Side-chain substitutions in a minibinder against a DUF309 domain

The helical site on this DUF309 domain-containing protein from Ignavibacteria posed a mixed chemical problem. Aromatic and aliphatic side chains lay among acidic and basic ones, so a binder had to cover nonpolar surface while accommodating nearby charges. All structures and binding outcomes described here were computed, and none was measured.

Target sequence: MFKQIEEGVKLFNEHDFFAAHDFFENLWMNAESSDRLFFQGMLQISVGGYHLLNQNYKGSLSQYKKGTEKLTNYLPDYKGIQLDILLQKIDNIIQDLEIYFSQGKIEITSNKIPKIEKI

Starting binder, 86 residues: MSKLKLKTIDDMTEEELKQHKKDVLELQEFSIKQYKIEIKKTKKLLKILKSDGSDSEELIKKLEKRLKRLKRRRKKRIKFYAEEKQ

Predicted complex (target, then binder):
């Protein structure tokens, strides 16, 4: 249900990633079994965004990979959001980060961080 | 279209659970560290405002409330971290 996650989505889309992670971490701590990996995935992509904005590319890559791995269990949509679109755009960031570490010559930009879209 | 089965923690192997626990602890360490940073920033701002002698009473009240909330949340995360470790 989107109402449950609405504030977290708003914070994420405003790039307030510490607050977004805190919101999803609280939901995760109280989650039922079926939702636990969803909230962990949302928490981890929020931490990934935090690291990206702070130019910690190693932390960003690690958390984005772990987060998207968990969210694939809920494709294409879950709790009123379009996960398939979100994960595609985060995967583009992951690819840029992997090129950065393998070749060292690509610029990493935070403007690729997607908004979470409602259904 | 058939509904895909959702993977839950109950479906994890022993190795997956071990990695999951490690990831959970890493996220708690991140959160505990970031709360510490926010607490320090808030304390520093409060010290400046209280020594200023200006008309900042309402902002001081808001920051004191924020500081209480940050400390409470960090304490909760530390407790959760300790329980998850053993």
């Amino acid at each position: 249900m989107f109402k449950q996650i609405e504030e977290g989505v708003k914070l994420f889309n405003e790039h307030d990633f510490f607050a977004a992670h805190d919101f999803f971490e609280n939901l995760w701590m109280n989650a039922e079994s079926s939702d636990r990996l969803f909230f962990q995935g949302m928490l981890q992509i929020s931490v990934g965004g935090y690291h990206l904005l702070n130019q910690n590319y190693k932390g960003s890559l690690s958390q984005y990979k772990k987060g998207t791995e968990k969210l694939t269990n809920y494709l294409p949509d879950y709790k009123g959001i379009q996960l398939d679109i979100l994960l595609q755009k985060i995967d583009n960031i992951i690819q840029d980060l992997e090129i950065y570490f393998s070749q060292g010559k690509i610029e990493i930009t935070s403007n690729k961080i997607p908004k979470i879209e409602k259904i | 279209m058939s509904k895909l089965k959702l993977k839950t923690i109950d479906d994890m192997t022993e190795e997956e659970l071990k990695q999951h626990k490690k990831d959970v602890l890493e996220l708690q360490e991140f959160s505990i560290k970031q709360y510490k940073i926010e607490i320090k920033k808030t304390k520093k701002l409060l010290k400046i405002l209280k020594s200023d002698g200006s008309d900042s009473e309402e902002l001081i009240k808001k920051l004191e409330k924020r500081l209480k909330r940050l400390k409470r949340r960090r304490k909760k995360r530390i407790k959760f971290y300790a329980e998850e470790k053993q």

The binder met the target through an N-terminal loop and two helices. Each round introduced substitutions into the baseline, the best design up to that point, and was compared with it.

Round 1 combined p.Gln34Leu and p.Arg77His. In the first helix, Gln34 had touched target Phe18 and hydrogen-bonded to target Tyr50; in the second, Arg77 had formed salt bridges with target Asp22 and Glu25. The model suggested that affinity stayed about where it was, and neither was kept. Leu34 lay against target Phe18, His21 and Tyr50, while His77 hydrogen-bonded to Glu25. The added packing may have offset the lost salt bridges.

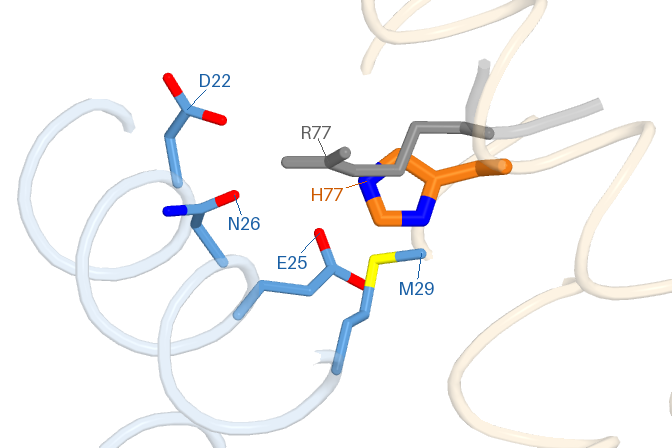
p.Arg77His near target Asp22, Glu25, Asn26 and Met29, with the old side chain gray, the new one orange and target residues blue. Only one of the repeated predictions is pictured each time, with dashes for its possible hydrogen bonds; the text goes by what most predictions agree on, which may be fewer bonds.

Round 2 made p.Leu6Arg and p.Lys7Glu in the loop, where Leu6 had rested on target Tyr74 and Tyr78 and Lys7 had only grazed the surface. Predicted affinity was essentially unchanged, and the baseline stood. Arg6 lay along target Leu37, Asn73 and Tyr74, and Glu7 made little contact, suggesting a tolerant stretch of loop.

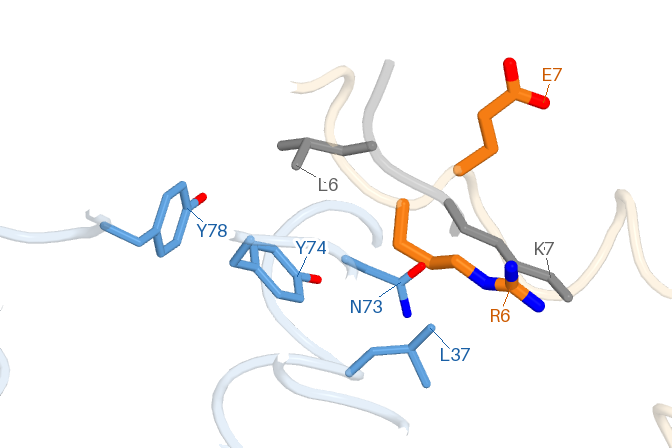
p.Leu6Arg and p.Lys7Glu with target Leu37, Asn73, Tyr74 and Tyr78.

Round 3 paired p.Ser31Leu with p.Tyr35Asn in the first helix. Ser31 had hydrogen-bonded to target Glu25, and Tyr35 had covered target Phe18 while hydrogen-bonding to target Asp22. This binder was predicted to fall far short of the baseline and was discarded. No reliable pose emerged. Leucine cannot replace a hydroxyl's hydrogen bond, and asparagine lacks tyrosine's ring and reach, so either could have been responsible.

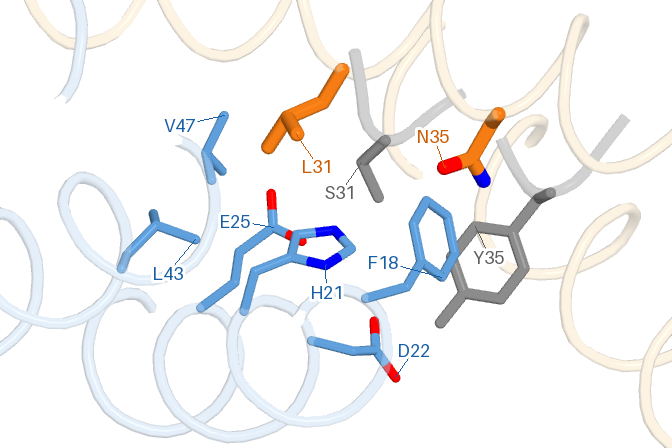
p.Ser31Leu and p.Tyr35Asn with target Phe18, His21, Asp22, Glu25, Leu43 and Val47.

Round 4 introduced p.Glu26Gln and p.Phe30His in the same helix. Glu26 had formed a salt bridge with target Lys66, and Phe30 had nestled among target His21, Val47, Tyr50 and His51. The pair was expected to weaken binding and was dropped. The complex could not be modelled with confidence. Neutralizing the acid or placing a more polar ring against Val47 might each have been costly.

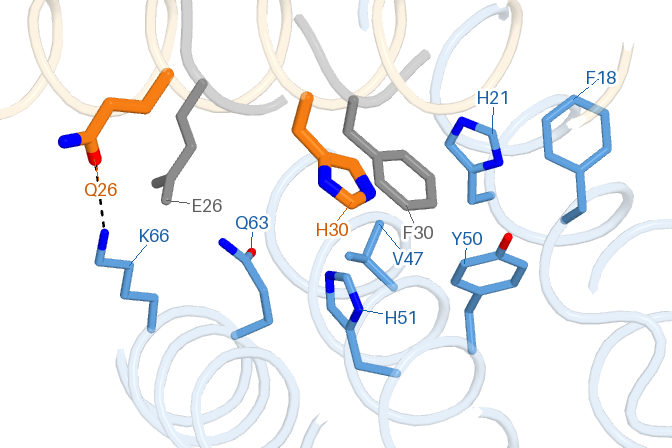
p.Phe30His and p.Glu26Gln with target Phe18, His21, Val47, Tyr50, His51, Gln63 and Lys66.

Round 5 tested p.Asp23Arg and p.Lys76Arg. Asp23, in the first helix, had paired with target Lys66 and Lys70, whereas Lys76, in the second, had scarcely reached target Asn26 and Met29. Predicted binding was much looser, and the baseline remained. No dependable pose was found. Repulsion between Arg23 and the two lysines seemed the likelier cause, although that substitution was not tested alone.

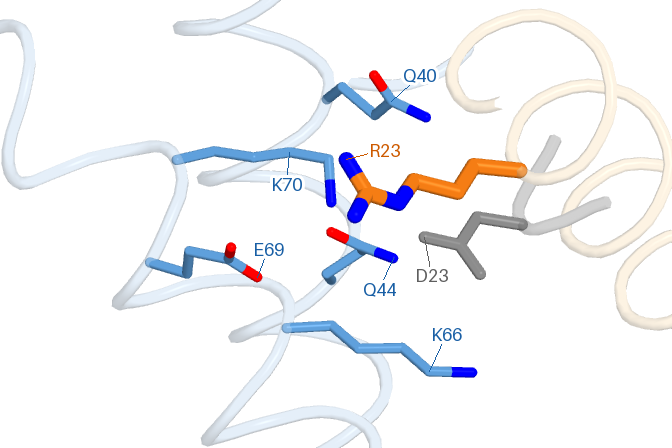
p.Asp23Arg with target Gln40, Gln44, Lys66, Glu69 and Lys70.

Round 6 applied p.Glu26Arg and p.Phe30Tyr, altering the salt bridge to target Lys66 and the ring beside target Val47. The model suggested far lower affinity, and both were rejected. The binder's placement was again uncertain. Arg26 would have faced a like charge, and Tyr30 would have needed room and a partner for its hydroxyl. As in round 4, the two effects could not be separated.

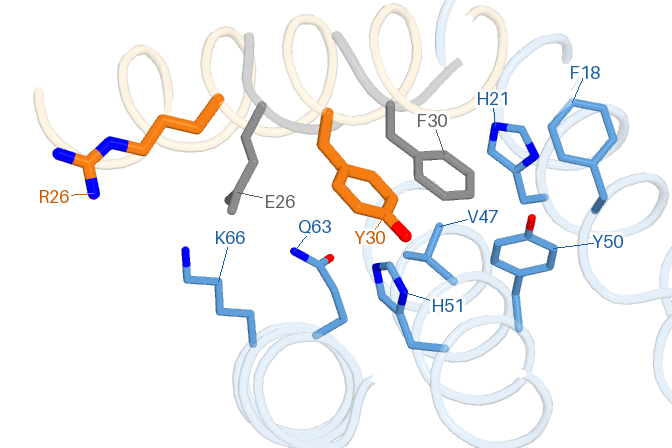
p.Phe30Tyr and p.Glu26Arg with target Phe18, His21, Val47, Tyr50, His51, Gln63 and Lys66.

Round 7 made p.Arg69Tyr alone, at a second-helix position with no stable target contact. Predicted affinity improved, and this design became the baseline. Tyr69 leaned against target Asp22 and hydrogen-bonded to it. Binder Arg73 gained bonds to target Glu25 and Asn26, while binder Arg77 lost its salt bridge to Asp22. The rigid ring probably presented a donor to the acid more steadily than flexible arginine had.

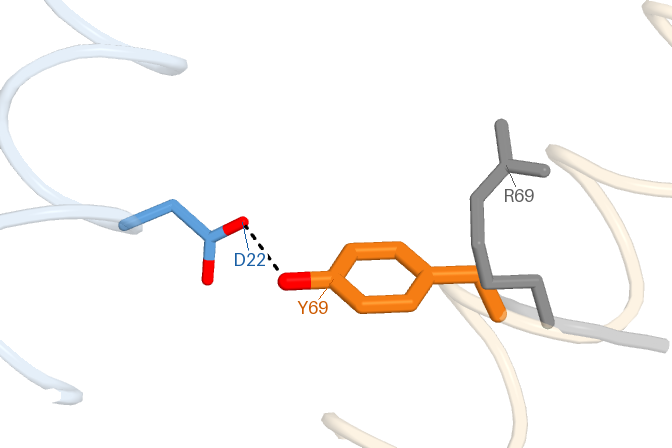
p.Arg69Tyr beside target Asp22.

Round 8 combined p.Thr8Ile and p.Leu27Ala. Thr8, in the loop, had brushed target Ser33, Ser34 and Leu37, while Leu27, in the first helix, had sat against target Leu43 and Gln44. This binder was predicted to underperform the baseline by a wide margin and was set aside. It yielded no trustworthy pose. A cavity left by alanine was plausible, though a contribution from Ile8 could not be excluded.

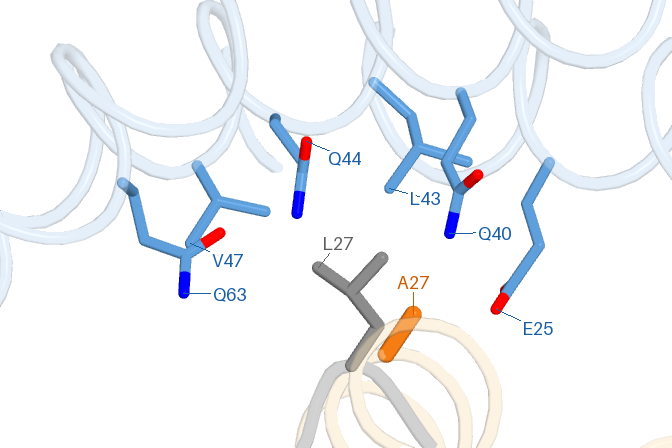
p.Leu27Ala with target Glu25, Gln40, Leu43, Gln44, Val47 and Gln63.

Round 9 joined p.Thr8Met, at that lightly engaged loop position, to p.Glu38Phe in the first helix, where Glu38 had lain against target Phe18. The substitutions were expected to weaken binding and were not retained. Met8 found no lasting partner. Phe38 still touched Phe18, but binder Leu70 lost that contact as binder Phe30 gained it, and other second-helix contacts shifted. The added ring may have disturbed the packing around Phe18.

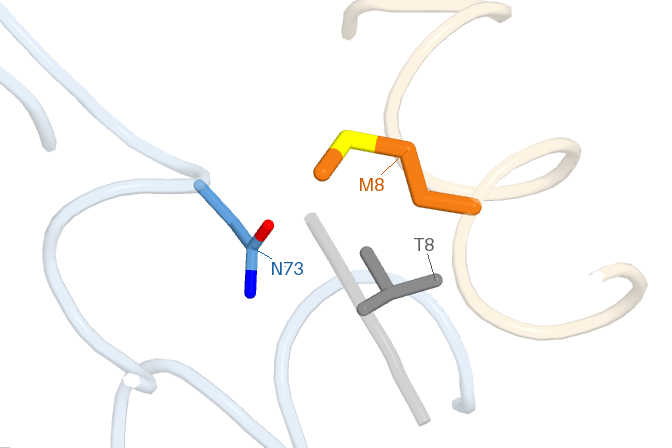
p.Thr8Met near target Asn73, with the old binder laid onto the new pose.

Round 10 tested p.Ile9Val in the loop, where Ile9 had rested against target Arg36. The variant was predicted to bind much like the baseline, which stayed in place. The shorter valine only skimmed target Arg36 and Leu37, implying that close packing here contributed little.

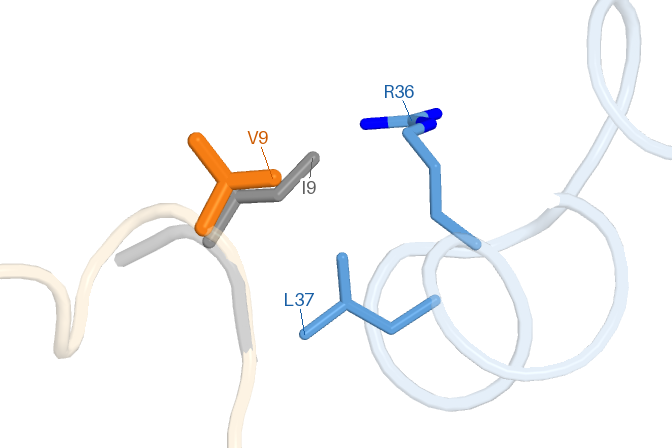
p.Ile9Val with target Arg36 and Leu37.

Round 11 paired p.Leu6Ala with p.Arg73Gln. Leu6 had contacted target Tyr74 and Tyr78; Arg73, in the second helix, had formed salt bridges with target Asp22 and Glu25 and hydrogen bonds with Asn26 and the Asp22 backbone. The model suggested higher affinity, and both entered the baseline. Ala6 retained only Tyr74, and Gln73 made little contact. Binder Lys76 reached target Met29, and binder Arg77 hydrogen-bonded to Asn26. The contacts did not readily explain the gain, and neither substitution could be credited alone.

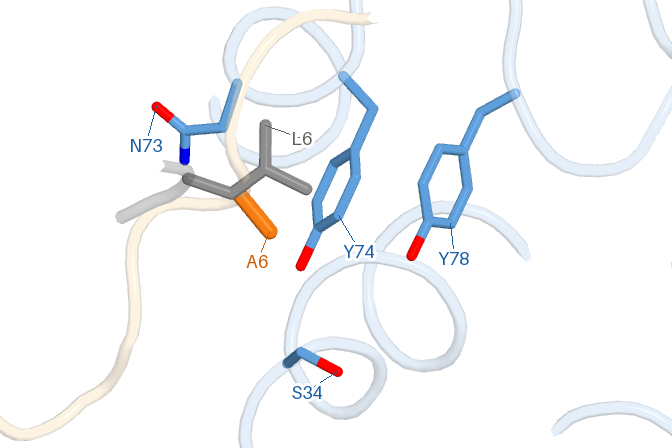
p.Leu6Ala with target Ser34, Asn73, Tyr74 and Tyr78.

Round 12 made p.Val24Thr in the first helix, where Val24 had abutted target Trp28. Predicted affinity held roughly level, and valine was retained. The similarly shaped threonine kept that contact and hydrogen-bonded to target Gln40, while binder Gln28 lost its bond to target Glu25. The exchange may have been about even.

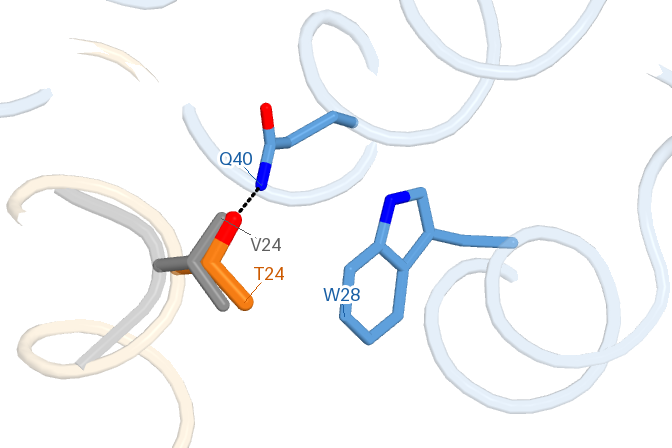
p.Val24Thr with target Trp28 and Gln40.

Round 13 introduced p.Glu38Ser, replacing the glutamate that lay against target Phe18. This binder was predicted to underperform the baseline and was discarded. Serine hardly reached Phe18, and binder Leu70 lost contact with it, as in round 9. Glutamate's long, flexible side chain apparently suited this cluster better than a short one or a bulky ring.

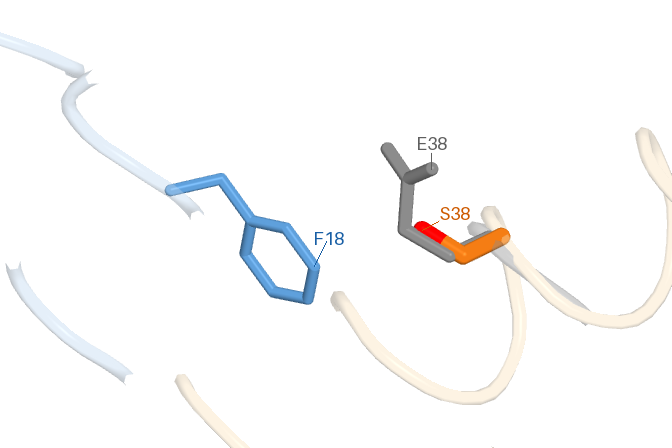
p.Glu38Ser beside target Phe18.

Round 14 tested p.Leu27Gln, at the leucine bordering target Leu43 and Gln44. It was expected to make little difference to binding and was not adopted. Gln27 kept the Leu43 contact and hydrogen-bonded to target Glu25 and Gln40. Together with round 8, this suggested that filling the space mattered more than being strictly nonpolar.

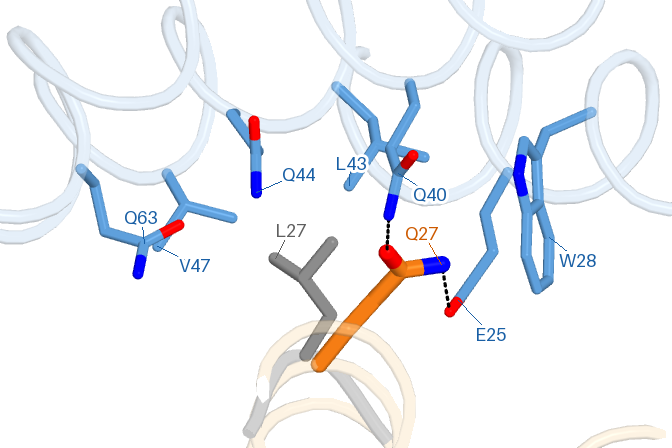
p.Leu27Gln with target Glu25, Trp28, Gln40, Leu43, Gln44, Val47 and Gln63.

Round 15 made p.Gln34Ala, removing the side chain that touched target Phe18 and hydrogen-bonded to target Tyr50. Predicted binding was tighter, and the design became the baseline. Ala34 contacted only Phe18, while binder Ser31 and Tyr35 gained packing against target His21 and binder Lys76 and Arg77 left target Met29. A small residue may have let the first helix settle closer, which the leucine of round 1 would not have allowed.

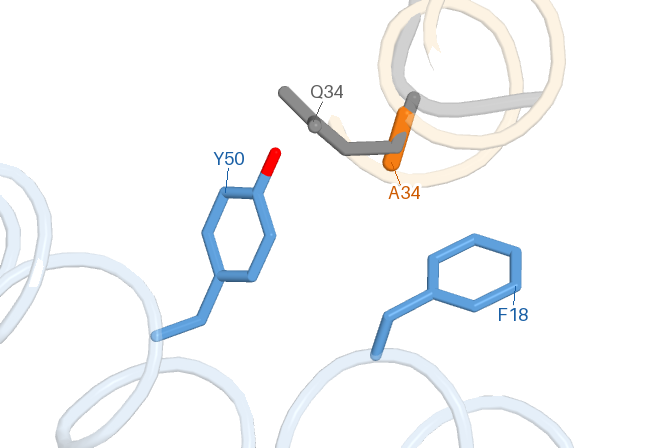
p.Gln34Ala with target Phe18 and Tyr50.

Round 16 combined p.Ser31Lys and p.Tyr69His. Ser31 had hydrogen-bonded to target His21 and Glu25, and Tyr69 to target Asp22 and Asn26. The model suggested lower affinity, and neither was kept. The binder adopted a different pose, in which Lys31 formed salt bridges with Asp22 and Glu25 but His69 had no consistent partner. Histidine may have been too short, or lysine, like leucine in round 3, too large.

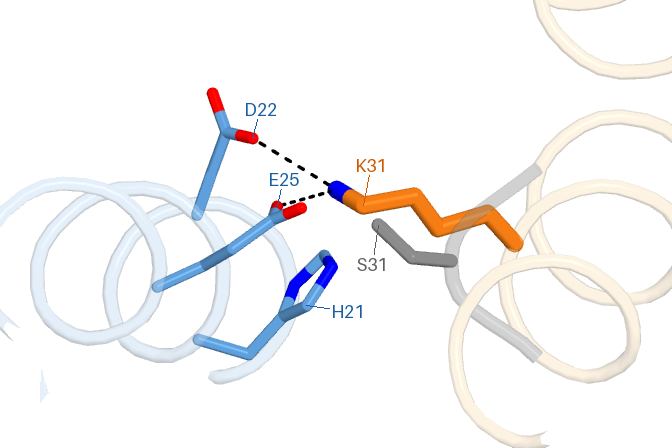
p.Ser31Lys with target His21, Asp22 and Glu25.

Round 17 paired p.Lys7Arg in the loop with p.Arg66Tyr in the second helix. Lys7 had grazed target Leu37, Asn73 and Tyr74, and Arg66 had grazed target Phe18. Predicted affinity was about the same, leaving the baseline unchanged. Both new side chains remained marginal to the interface, which probably explained their small effect.

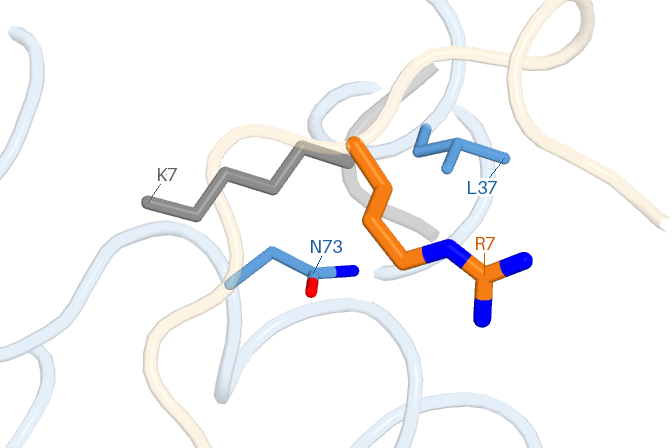
p.Lys7Arg with target Leu37 and Asn73.

The best design carried p.Leu6Ala, p.Gln34Ala, p.Arg69Tyr and p.Arg73Gln. It was predicted to bind far better than the starting binder, through a confidently modelled interface.

Final sequence: MSKLKAKTIDDMTEEELKQHKKDVLELQEFSIKAYKIEIKKTKKLLKILKSDGSDSEELIKKLEKRLKYLKRQRKKRIKFYAEEKQ

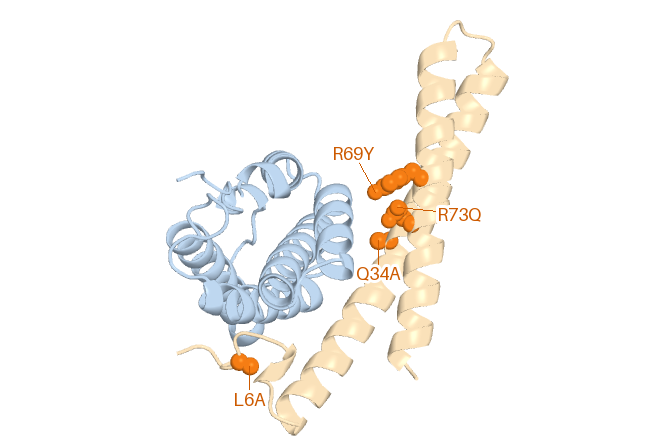
The final complex, with the target pale blue, the binder pale orange and side chains differing from the start as orange spheres.

The predictions favored a first helix with a space-filling leucine or glutamine at position 27 against target Leu43, alanine at 34 beside target Phe18, and glutamate at 38, where serine fared worse. Paired substitutions gave less direct support for acids at 23 and 26 facing target Lys66, phenylalanine at 30 beside target Val47 and Tyr50, a small hydrogen-bonding residue at 31, and tyrosine at 35. On the second helix, they favored tyrosine at 69 against target Asp22. Binder Arg77 still paired with target Asp22 and Glu25, and binder Phe80, never varied, covered target Trp28 and Met29. Loop positions 6, 7 and 9 appeared tolerant.

The predictions argued against positive charge facing target Lys66, bulk at binder position 31 and truncation at 27, although each was tested alongside another substitution. Salt bridges to the target's acidic patch were no guide by themselves: a design that gave up those of binder Arg73 was predicted to improve, while one that added them through Lys31 was predicted to weaken.